# Reshaping a nanobody against an archaeal Mth938-like protein

Our starting design is a nanobody that sits against the loops of an archaeal Mth938-like domain-containing protein, mainly through CDR2 and CDR3. Every structure and binding verdict here comes from computation, with no experiment behind it.

Target: MEVEHYSFGRIRIGGRDYTSDVIVGPDFLKPNWWRKEGHRVFLEDIEEVFDLRPEVVVFGTGASGRVVVDDAVIEKLRNLGAEVIVERTDEAVKRYNKLLKAGRRVVLAAHLTC

Starting nanobody: QWQLVESGGGLVQAGGSLRLSCTASGFTFSDADMGWYRQTAGNEREWVAFIDSYGDAHYADSVKGRFTISRDNAKNTVYLQMNSLKPEDTAVYYCAATRDAAQSLLVEHFDYWGQGTPVTVSS

Backbone model:
């Protein structure tokens, strides 16, 4: 599923606006992606992604890049064979769409605010 | 116990300016993300501006270039400077806060709210 638009606190996917953090892939969308700590990503925050067996996971760290992805998350995704990319959300959305259009099994986990 | 108290609302002519203040107590203000919302009768609260604990500010499209959010951590206060006011800006303005990074701009994700301060912009 392609991301159609991103701005602070809002992302448009499938013609709908989402105002909470999201995880999105080619045929997967988790609206209301909620984490124990708002600027951290721990293993328990992304368990659904492990079973998707993505080729690439892109983390959008927010408009100000505040999100820190725990090293354990990166390590587990790489051990499962995924490439991990961590960027500010505006750049992360562009990269996700590019990889998606190139036919890759890519997942975007996006923090929409700071 | 978080407490947020807004002030600075009132009646102003179109094209005028107002500065709203929101003073916080009962928590570590410097760690909080802060926002301003507004509400007209019969409508849902609408997001206006957001400032994170690092001072990065963001605005709804309808107020960009006219409104400025700022914070003074020494005074535990967030401000909304509203310039070039329009009748459509008439609303009750609310200050909101969250202890953790906001994972949403939805009203239900802010746990703490002030009582509101009314702003009327006459034509």

Numbering runs sequentially along each chain, without an antibody scheme. On one side, the binder's Trp47, Phe50, His58 and Leu105 gather around target Phe8, while its Asp52 and Asp56 form salt bridges with target Arg66. On the other, CDR3 reaches across the target's Thr19, Thr113 and the loop from Trp34 to His39. Each mutant is made from the best design so far, which we call the template, and compared with it.

## Y54E and L105E

Against the template, Y54E and L105E are predicted to leave a far poorer binder. Tyr54 in CDR2 normally rests on target Arg66, and Leu105 in CDR3 on target Phe8, Gly9 and Thr113. The mutant cannot be placed reliably, so we have no new contacts to read. Burying a charge beside Phe8 is a plausible cost, though this pair alone cannot assign blame.

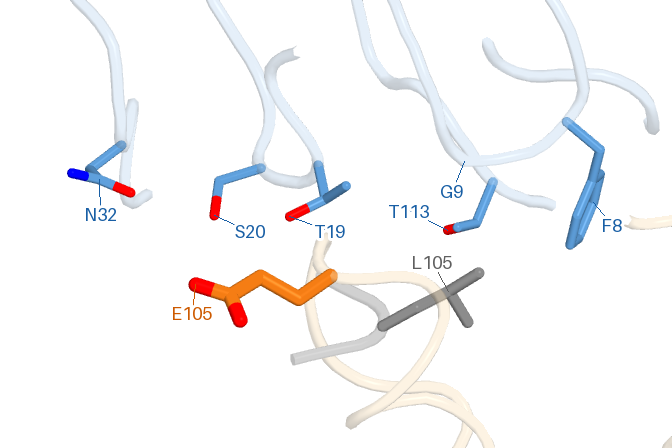
L105E, with the old side chain gray, the new one orange, and target residues including Phe8, Gly9 and Thr113 blue. Throughout, dashed lines are the polar contacts of just the one model drawn; the description keeps to bonds found in a majority of the models.

## A101Q and Q103R

Following A101Q and Q103R, both in CDR3, the complex shows improved predicted binding. Where alanine simply touches target Gly38 and His39, Gln101 hydrogen-bonds to the side chain and backbone of His39. Arg103 keeps glutamine's hold on target Trp34 and the Arg35 backbone, but drops the backbone bond to Asp21. Elsewhere, binder His58 gains a bond to target Ser64, and binder Ser104 releases Thr19 and Ser20. We cannot divide the credit, and both changes enter the template.

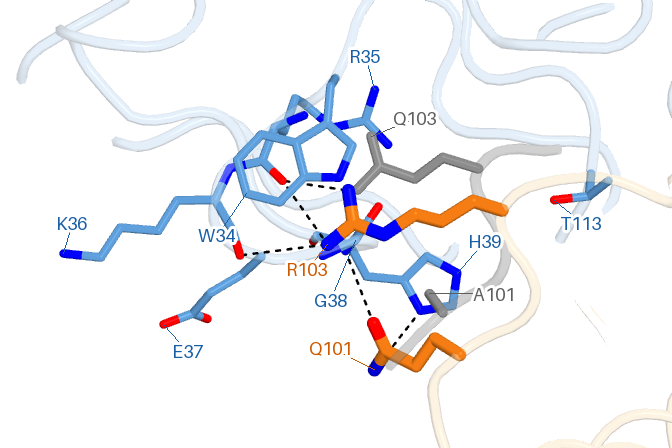
A101Q and Q103R beside the target's Trp34 to His39 loop.

## H58Y

Under H58Y, the modelled interface becomes neither stronger nor weaker. This CDR2 histidine touches target Phe8 and bonds to Ser64. Tyrosine does both and also reaches Ala63 and Cys114. The extra contact brings no clear benefit here, so the template keeps histidine.

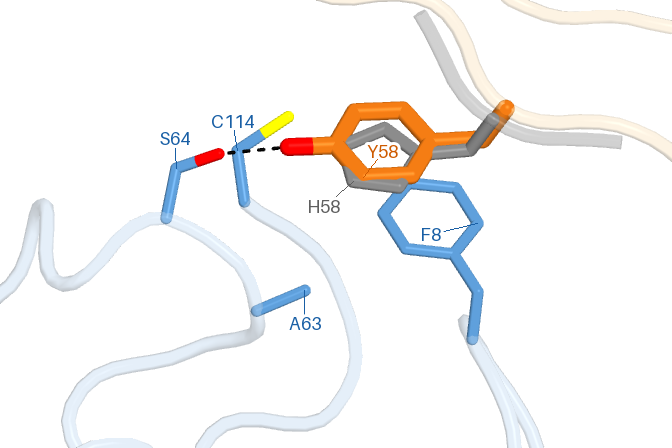
H58Y with target Phe8, Ala63, Ser64 and Cys114.

## R103S

With R103S, the binder is expected to hold the target less firmly. Arginine lies against target Trp34 and bonds to the backbone of Arg35, whereas serine only grazes Thr19, Asp21 and Thr113. Serine is probably too short to reach that loop, and Arg103 stays.

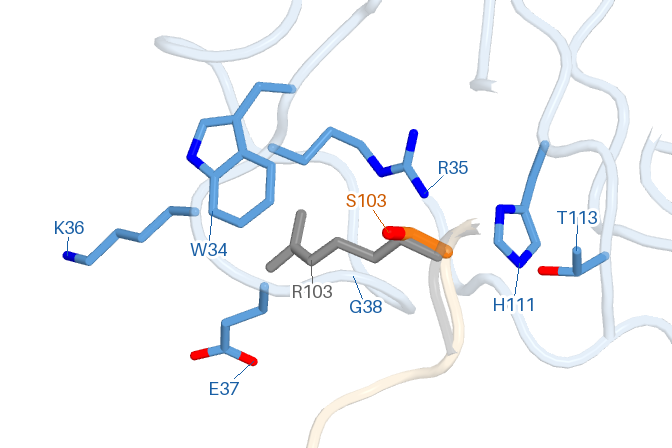
R103S near target Trp34, Arg35 and Thr113.

## H58W and R103E

Together, H58W and R103E are predicted to make a poorer binder than the template. Trp58 covers target Phe8, Ala63 and Cys114 but lacks histidine's bond to Ser64. Glu103 touches target Gly38 and gives up Trp34 and Arg35. Either loss could matter, and neither change is kept.

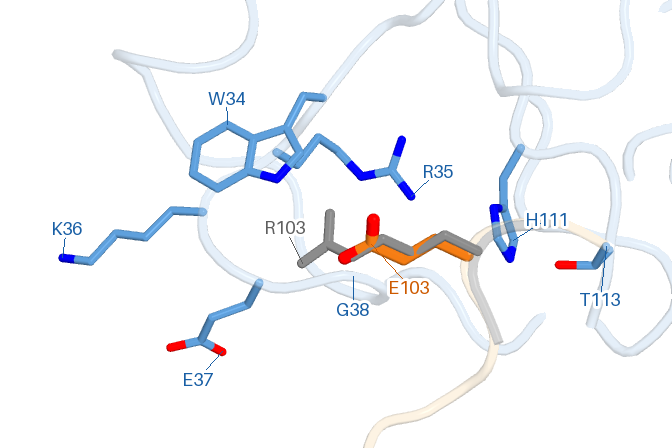
R103E near target Trp34, Arg35 and Gly38.

## A32Y and Q101A

Following A32Y and Q101A, computed binding is essentially unchanged. Position 32, in CDR1, makes no lasting target contact as either residue. Ala101 loses glutamine's bonds to target His39, but its backbone bonds to Thr113, and binder Ala102 settles against Gly38 and His39. That rearrangement may offset the loss. The template stands.

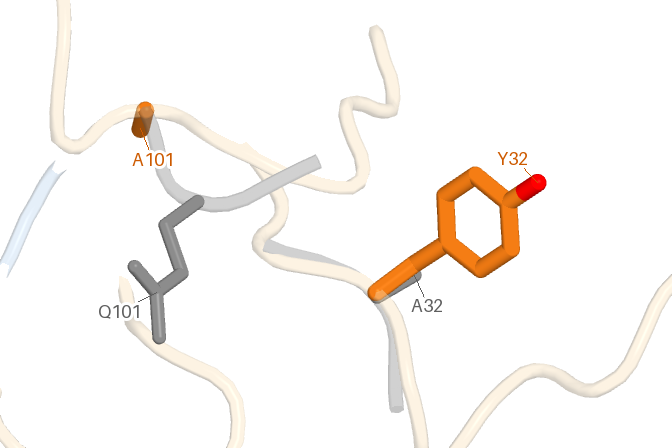
Q101A and A32Y, with the old binder laid onto the new pose and no target residue close enough to draw.

## F50L

Under F50L, the interface is predicted to become stronger. Phenylalanine at this CDR2 position touches target Phe8 and Cys114, and leucine keeps only Phe8. But notice CDR3, where Gln101 gains contact with target Gly38, and Leu105 with Thr113. A smaller hydrophobic side chain may let the rest of the binder seat better. Leu50 joins the template.

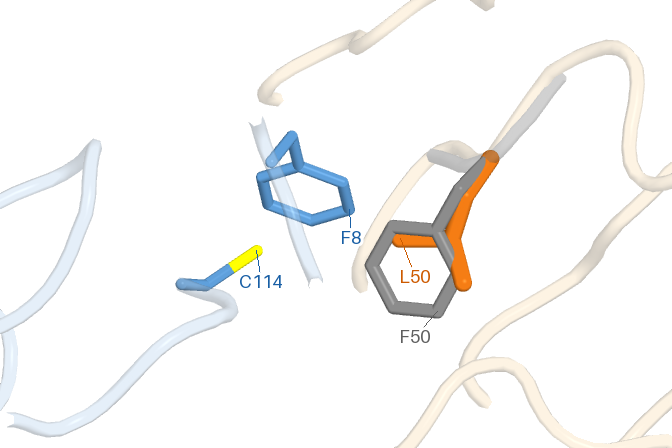
F50L beside target Phe8 and Cys114.

## S53T

With S53T, the modelled binder holds the target about as firmly as before. Neither serine nor threonine at this CDR2 position engages the target steadily, which may be why the added methyl group matters little. Binder His109 picks up contact with target Trp34, but the change is not carried forward.

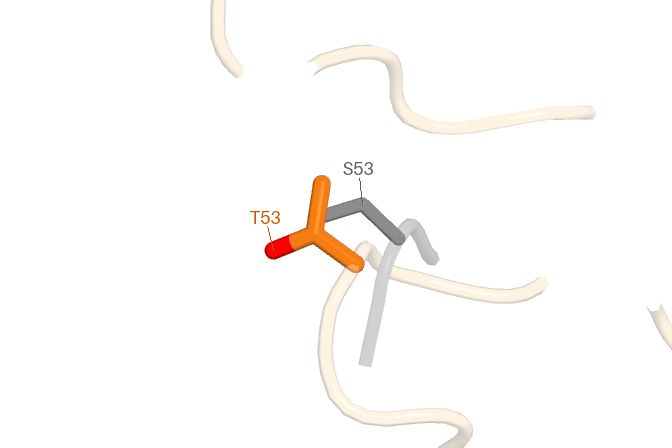
S53T, with no target residue near enough to show.

## L50Y and R103S

L50Y and R103S are predicted to leave a far poorer binder. Tyr50 adds target Cys114 to leucine's Phe8 contact, while Ser103 abandons Trp34, Arg35 and Gly38 and merely brushes Thr19, Ser20 and Thr113. The CDR3 contacts that arrived with Leu50 also vanish. Since R103S is already unfavorable alone, the returning ring may compound its cost. We keep neither.

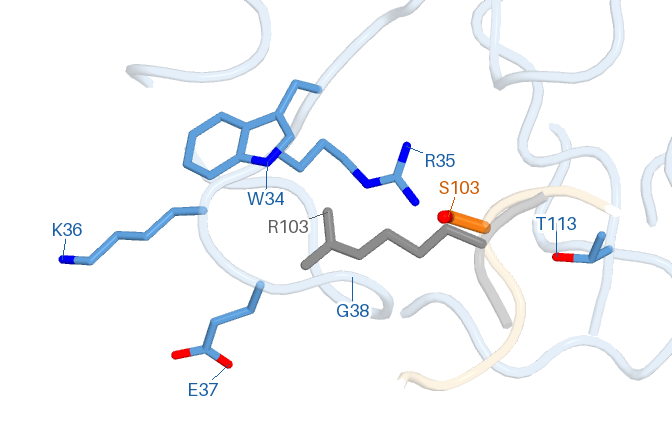
R103S with target Trp34, Arg35, Gly38 and Thr113.

## D56R and S104G

Following D56R and S104G, predicted binding is severely impaired. In the template, Asp56 of CDR2 pairs with target Arg66 and bonds to Ser64, and Ser104 of CDR3 again bonds to the Thr19 backbone. The mutant finds no trustworthy position on the target. Arginine facing Arg66 would likely be repelled, and glycine may loosen CDR3, but we cannot separate these effects. Both changes are dropped.

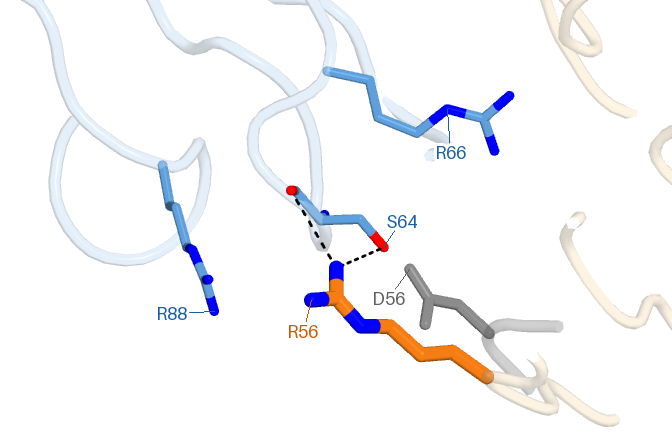
D56R near target Ser64, Arg66 and Arg88.

## L50V

Under L50V, the computed interface becomes weaker. Both side chains touch target Phe8, so the contacts alone do not explain this. Valine is shorter and branches closer to the backbone, and perhaps fills the space less well. Leucine remains.

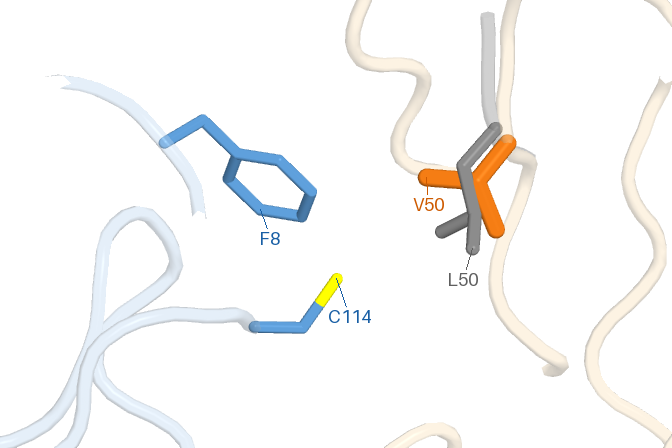
L50V beside target Phe8 and Cys114.

## Q101H and L106D

With Q101H and L106D in CDR3, the binder is predicted to hold the target more firmly. His101 stays against target His39, though without glutamine's Gly38 contact or its bonds to His39 and His111. Asp106 turns a nonpolar contact with target Thr19 into a hydrogen bond, and binder His109 meets Trp34. A polar partner may suit that threonine, but neither change is tested alone. Both enter the template.

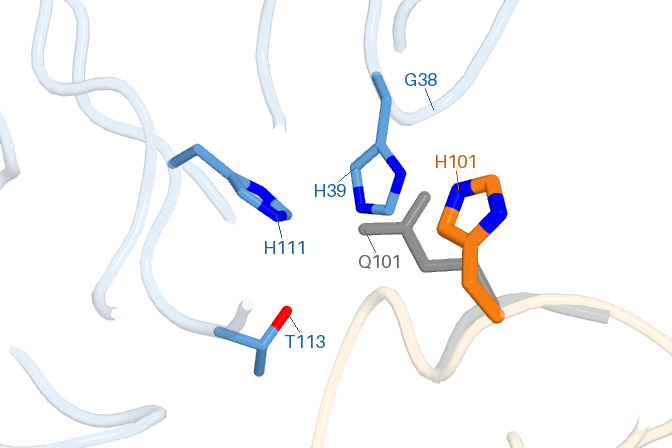
Q101H with target Gly38, His39, His111 and Thr113.

## H58Y and R103Y

Against this template, H58Y and R103Y are predicted to leave binding about the same. Tyr58 again adds target Ala63 and Cys114. Tyr103 keeps Gly38 but trades Trp34 and Arg35 for His39 and a backbone bond to Thr113. Binder Asp56 loses target Ser64, and binder His109 loses Trp34. Gains and losses may cancel, and the template stays.

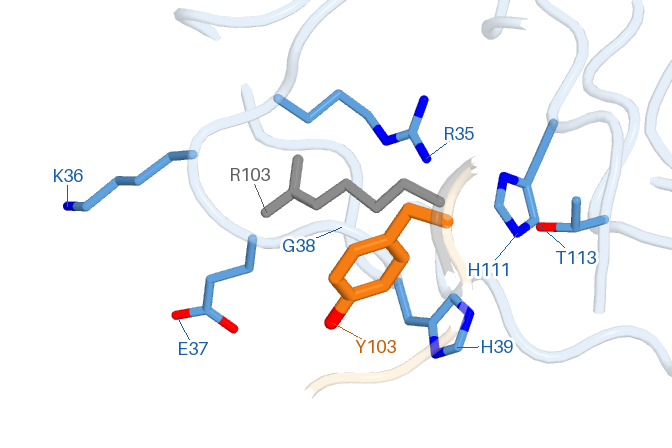
R103Y near target Arg35, Gly38, His39 and Thr113.

## Y54E

Following Y54E alone, the complex shows much the same predicted binding. Glutamate lies against target Arg66 as tyrosine does, without forming a salt bridge, and we keep Tyr54. This tolerance points to L105E as the likelier problem in our first mutant, although the template has since changed.

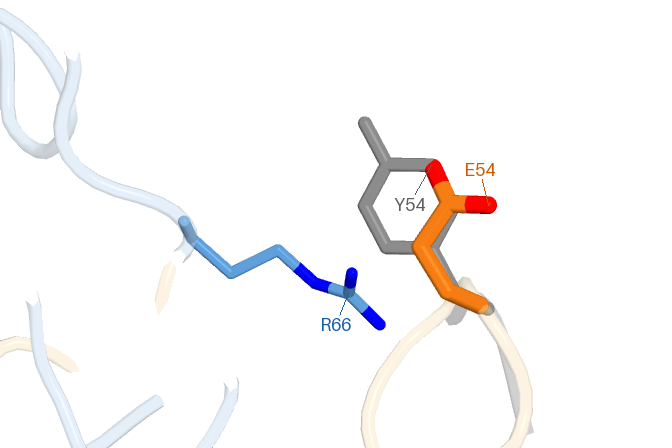
Y54E beside target Arg66.

## Y54Q and L105Y

Under Y54Q and L105Y, the interface is expected to weaken. Gln54 stays on target Arg66 and adds a hydrogen bond to it. Tyr105 keeps Phe8 and Gly9 and bonds to Arg10, but loses Thr113. Binder Arg103 also leaves Gly38, and binder His109 leaves Trp34. The larger ring may displace CDR3 enough to outweigh the new bonds, though Gln54 could contribute. Neither is kept.

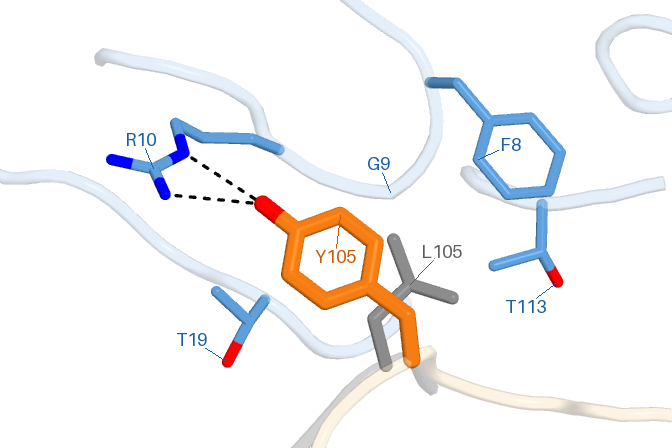
L105Y with target Phe8, Gly9, Arg10 and Thr113.

## H58Y

With H58Y alone on the current template, the modelled binder holds the target more firmly. Tyrosine preserves the Phe8 contact and Ser64 bond and adds target Ala63 and Cys114, while binder Asp56 releases Ser64. These same tyrosine contacts bring no gain on the earlier template, so context seems to matter. Perhaps Leu50 leaves room near Cys114 that Phe50 occupies. The result also suggests that R103Y cancels this benefit when the two are paired. Tyr58 enters the template.

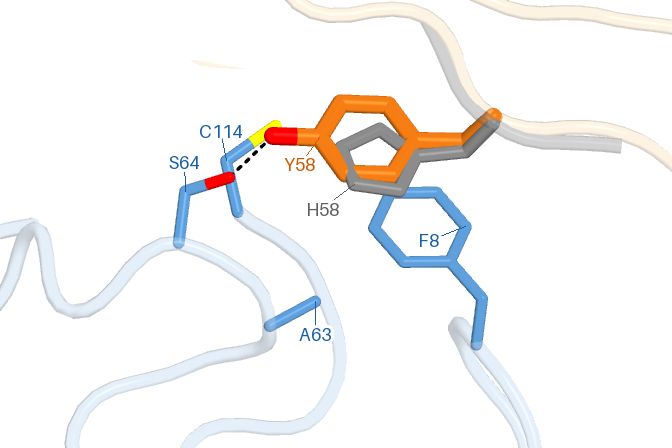
H58Y among target Phe8, Ala63, Ser64 and Cys114.

## L50D

L50D is predicted to make a far poorer binder. Leucine sits against target Phe8, whereas aspartate hardly reaches it, and binder His109 loses Trp34. A carboxylate probably pays heavily for shedding water in this hydrophobic cluster. Leu50 stays.

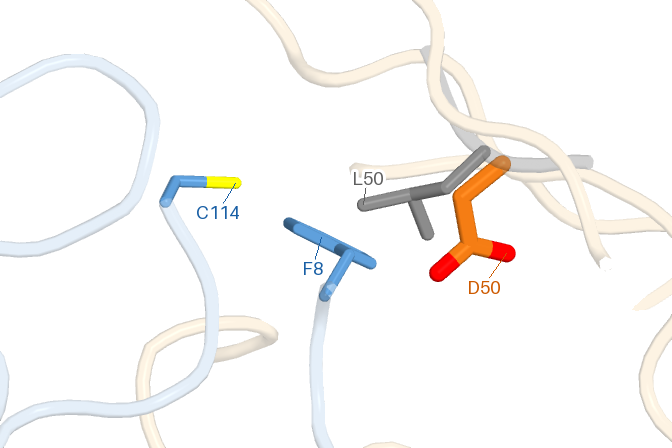
L50D beside target Phe8 and Cys114.

## L50F and S104T

Following L50F and S104T, the complex shows impaired predicted binding. Phe50 touches target Cys114 as well as Phe8, and Thr104 preserves serine's bond to the Thr19 backbone. Binder Asp56 regains target Ser64, but Leu105 and His109 lose target Thr113 and Trp34, respectively. This fits the earlier preference for leucine, though threonine may share the blame. We keep neither.

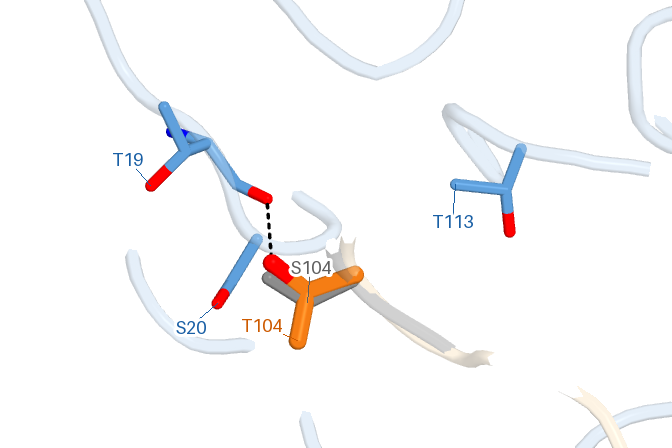
S104T near target Thr19, Ser20 and Thr113.

## What this target wants

The best design overall carries F50L, H58Y, A101H, Q103R and L106D. It is predicted to bind far better than the start, and its interface is modelled with confidence.

Final nanobody: QWQLVESGGGLVQAGGSLRLSCTASGFTFSDADMGWYRQTAGNEREWVALIDSYGDAYYADSVKGRFTISRDNAKNTVYLQMNSLKPEDTAVYYCAATRDHARSLDVEHFDYWGQGTPVTVSS

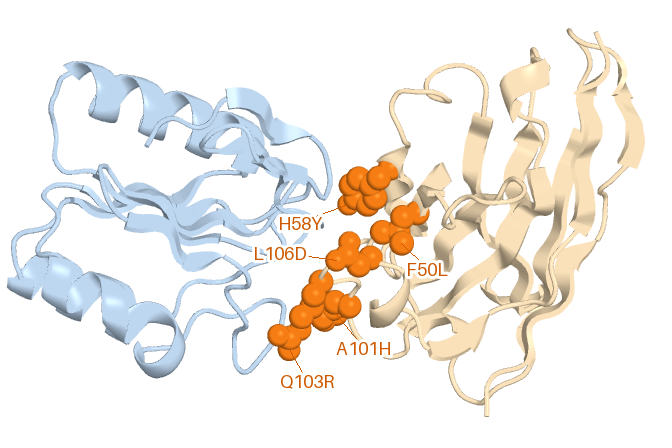
The final complex, with the target pale blue, the binder pale orange, and side chains that differ from the start as orange spheres.

The predictions favor a well-fitted hydrophobic cluster around target Phe8, built from binder Trp47, Leu50, Tyr58 and Leu105. Leucine is the best residue tried at 50. Tyrosine at 58 bonds to target Ser64 and covers Ala63 and Cys114, although it helps only on the later template. Target Arg66 pairs with the binder's acidic Asp52 and Asp56, while position 54 accepts tyrosine or glutamate.

In CDR3, the predictions favor a long arginine at 103, reaching target Trp34 and the Arg35 backbone. Binder His101 and Asp106, favored as a pair, hydrogen-bond to target His39 and Thr19 in the final model, and Ser104 holds the Thr19 backbone.

They argue against charge beside Phe8, valine or an aromatic ring at 50, and serine at 103. On the less certain evidence of paired changes, they also discourage arginine at 56, glutamate at 103 and tyrosine at 105. An added contact is worth judging by what it costs the rest of the interface.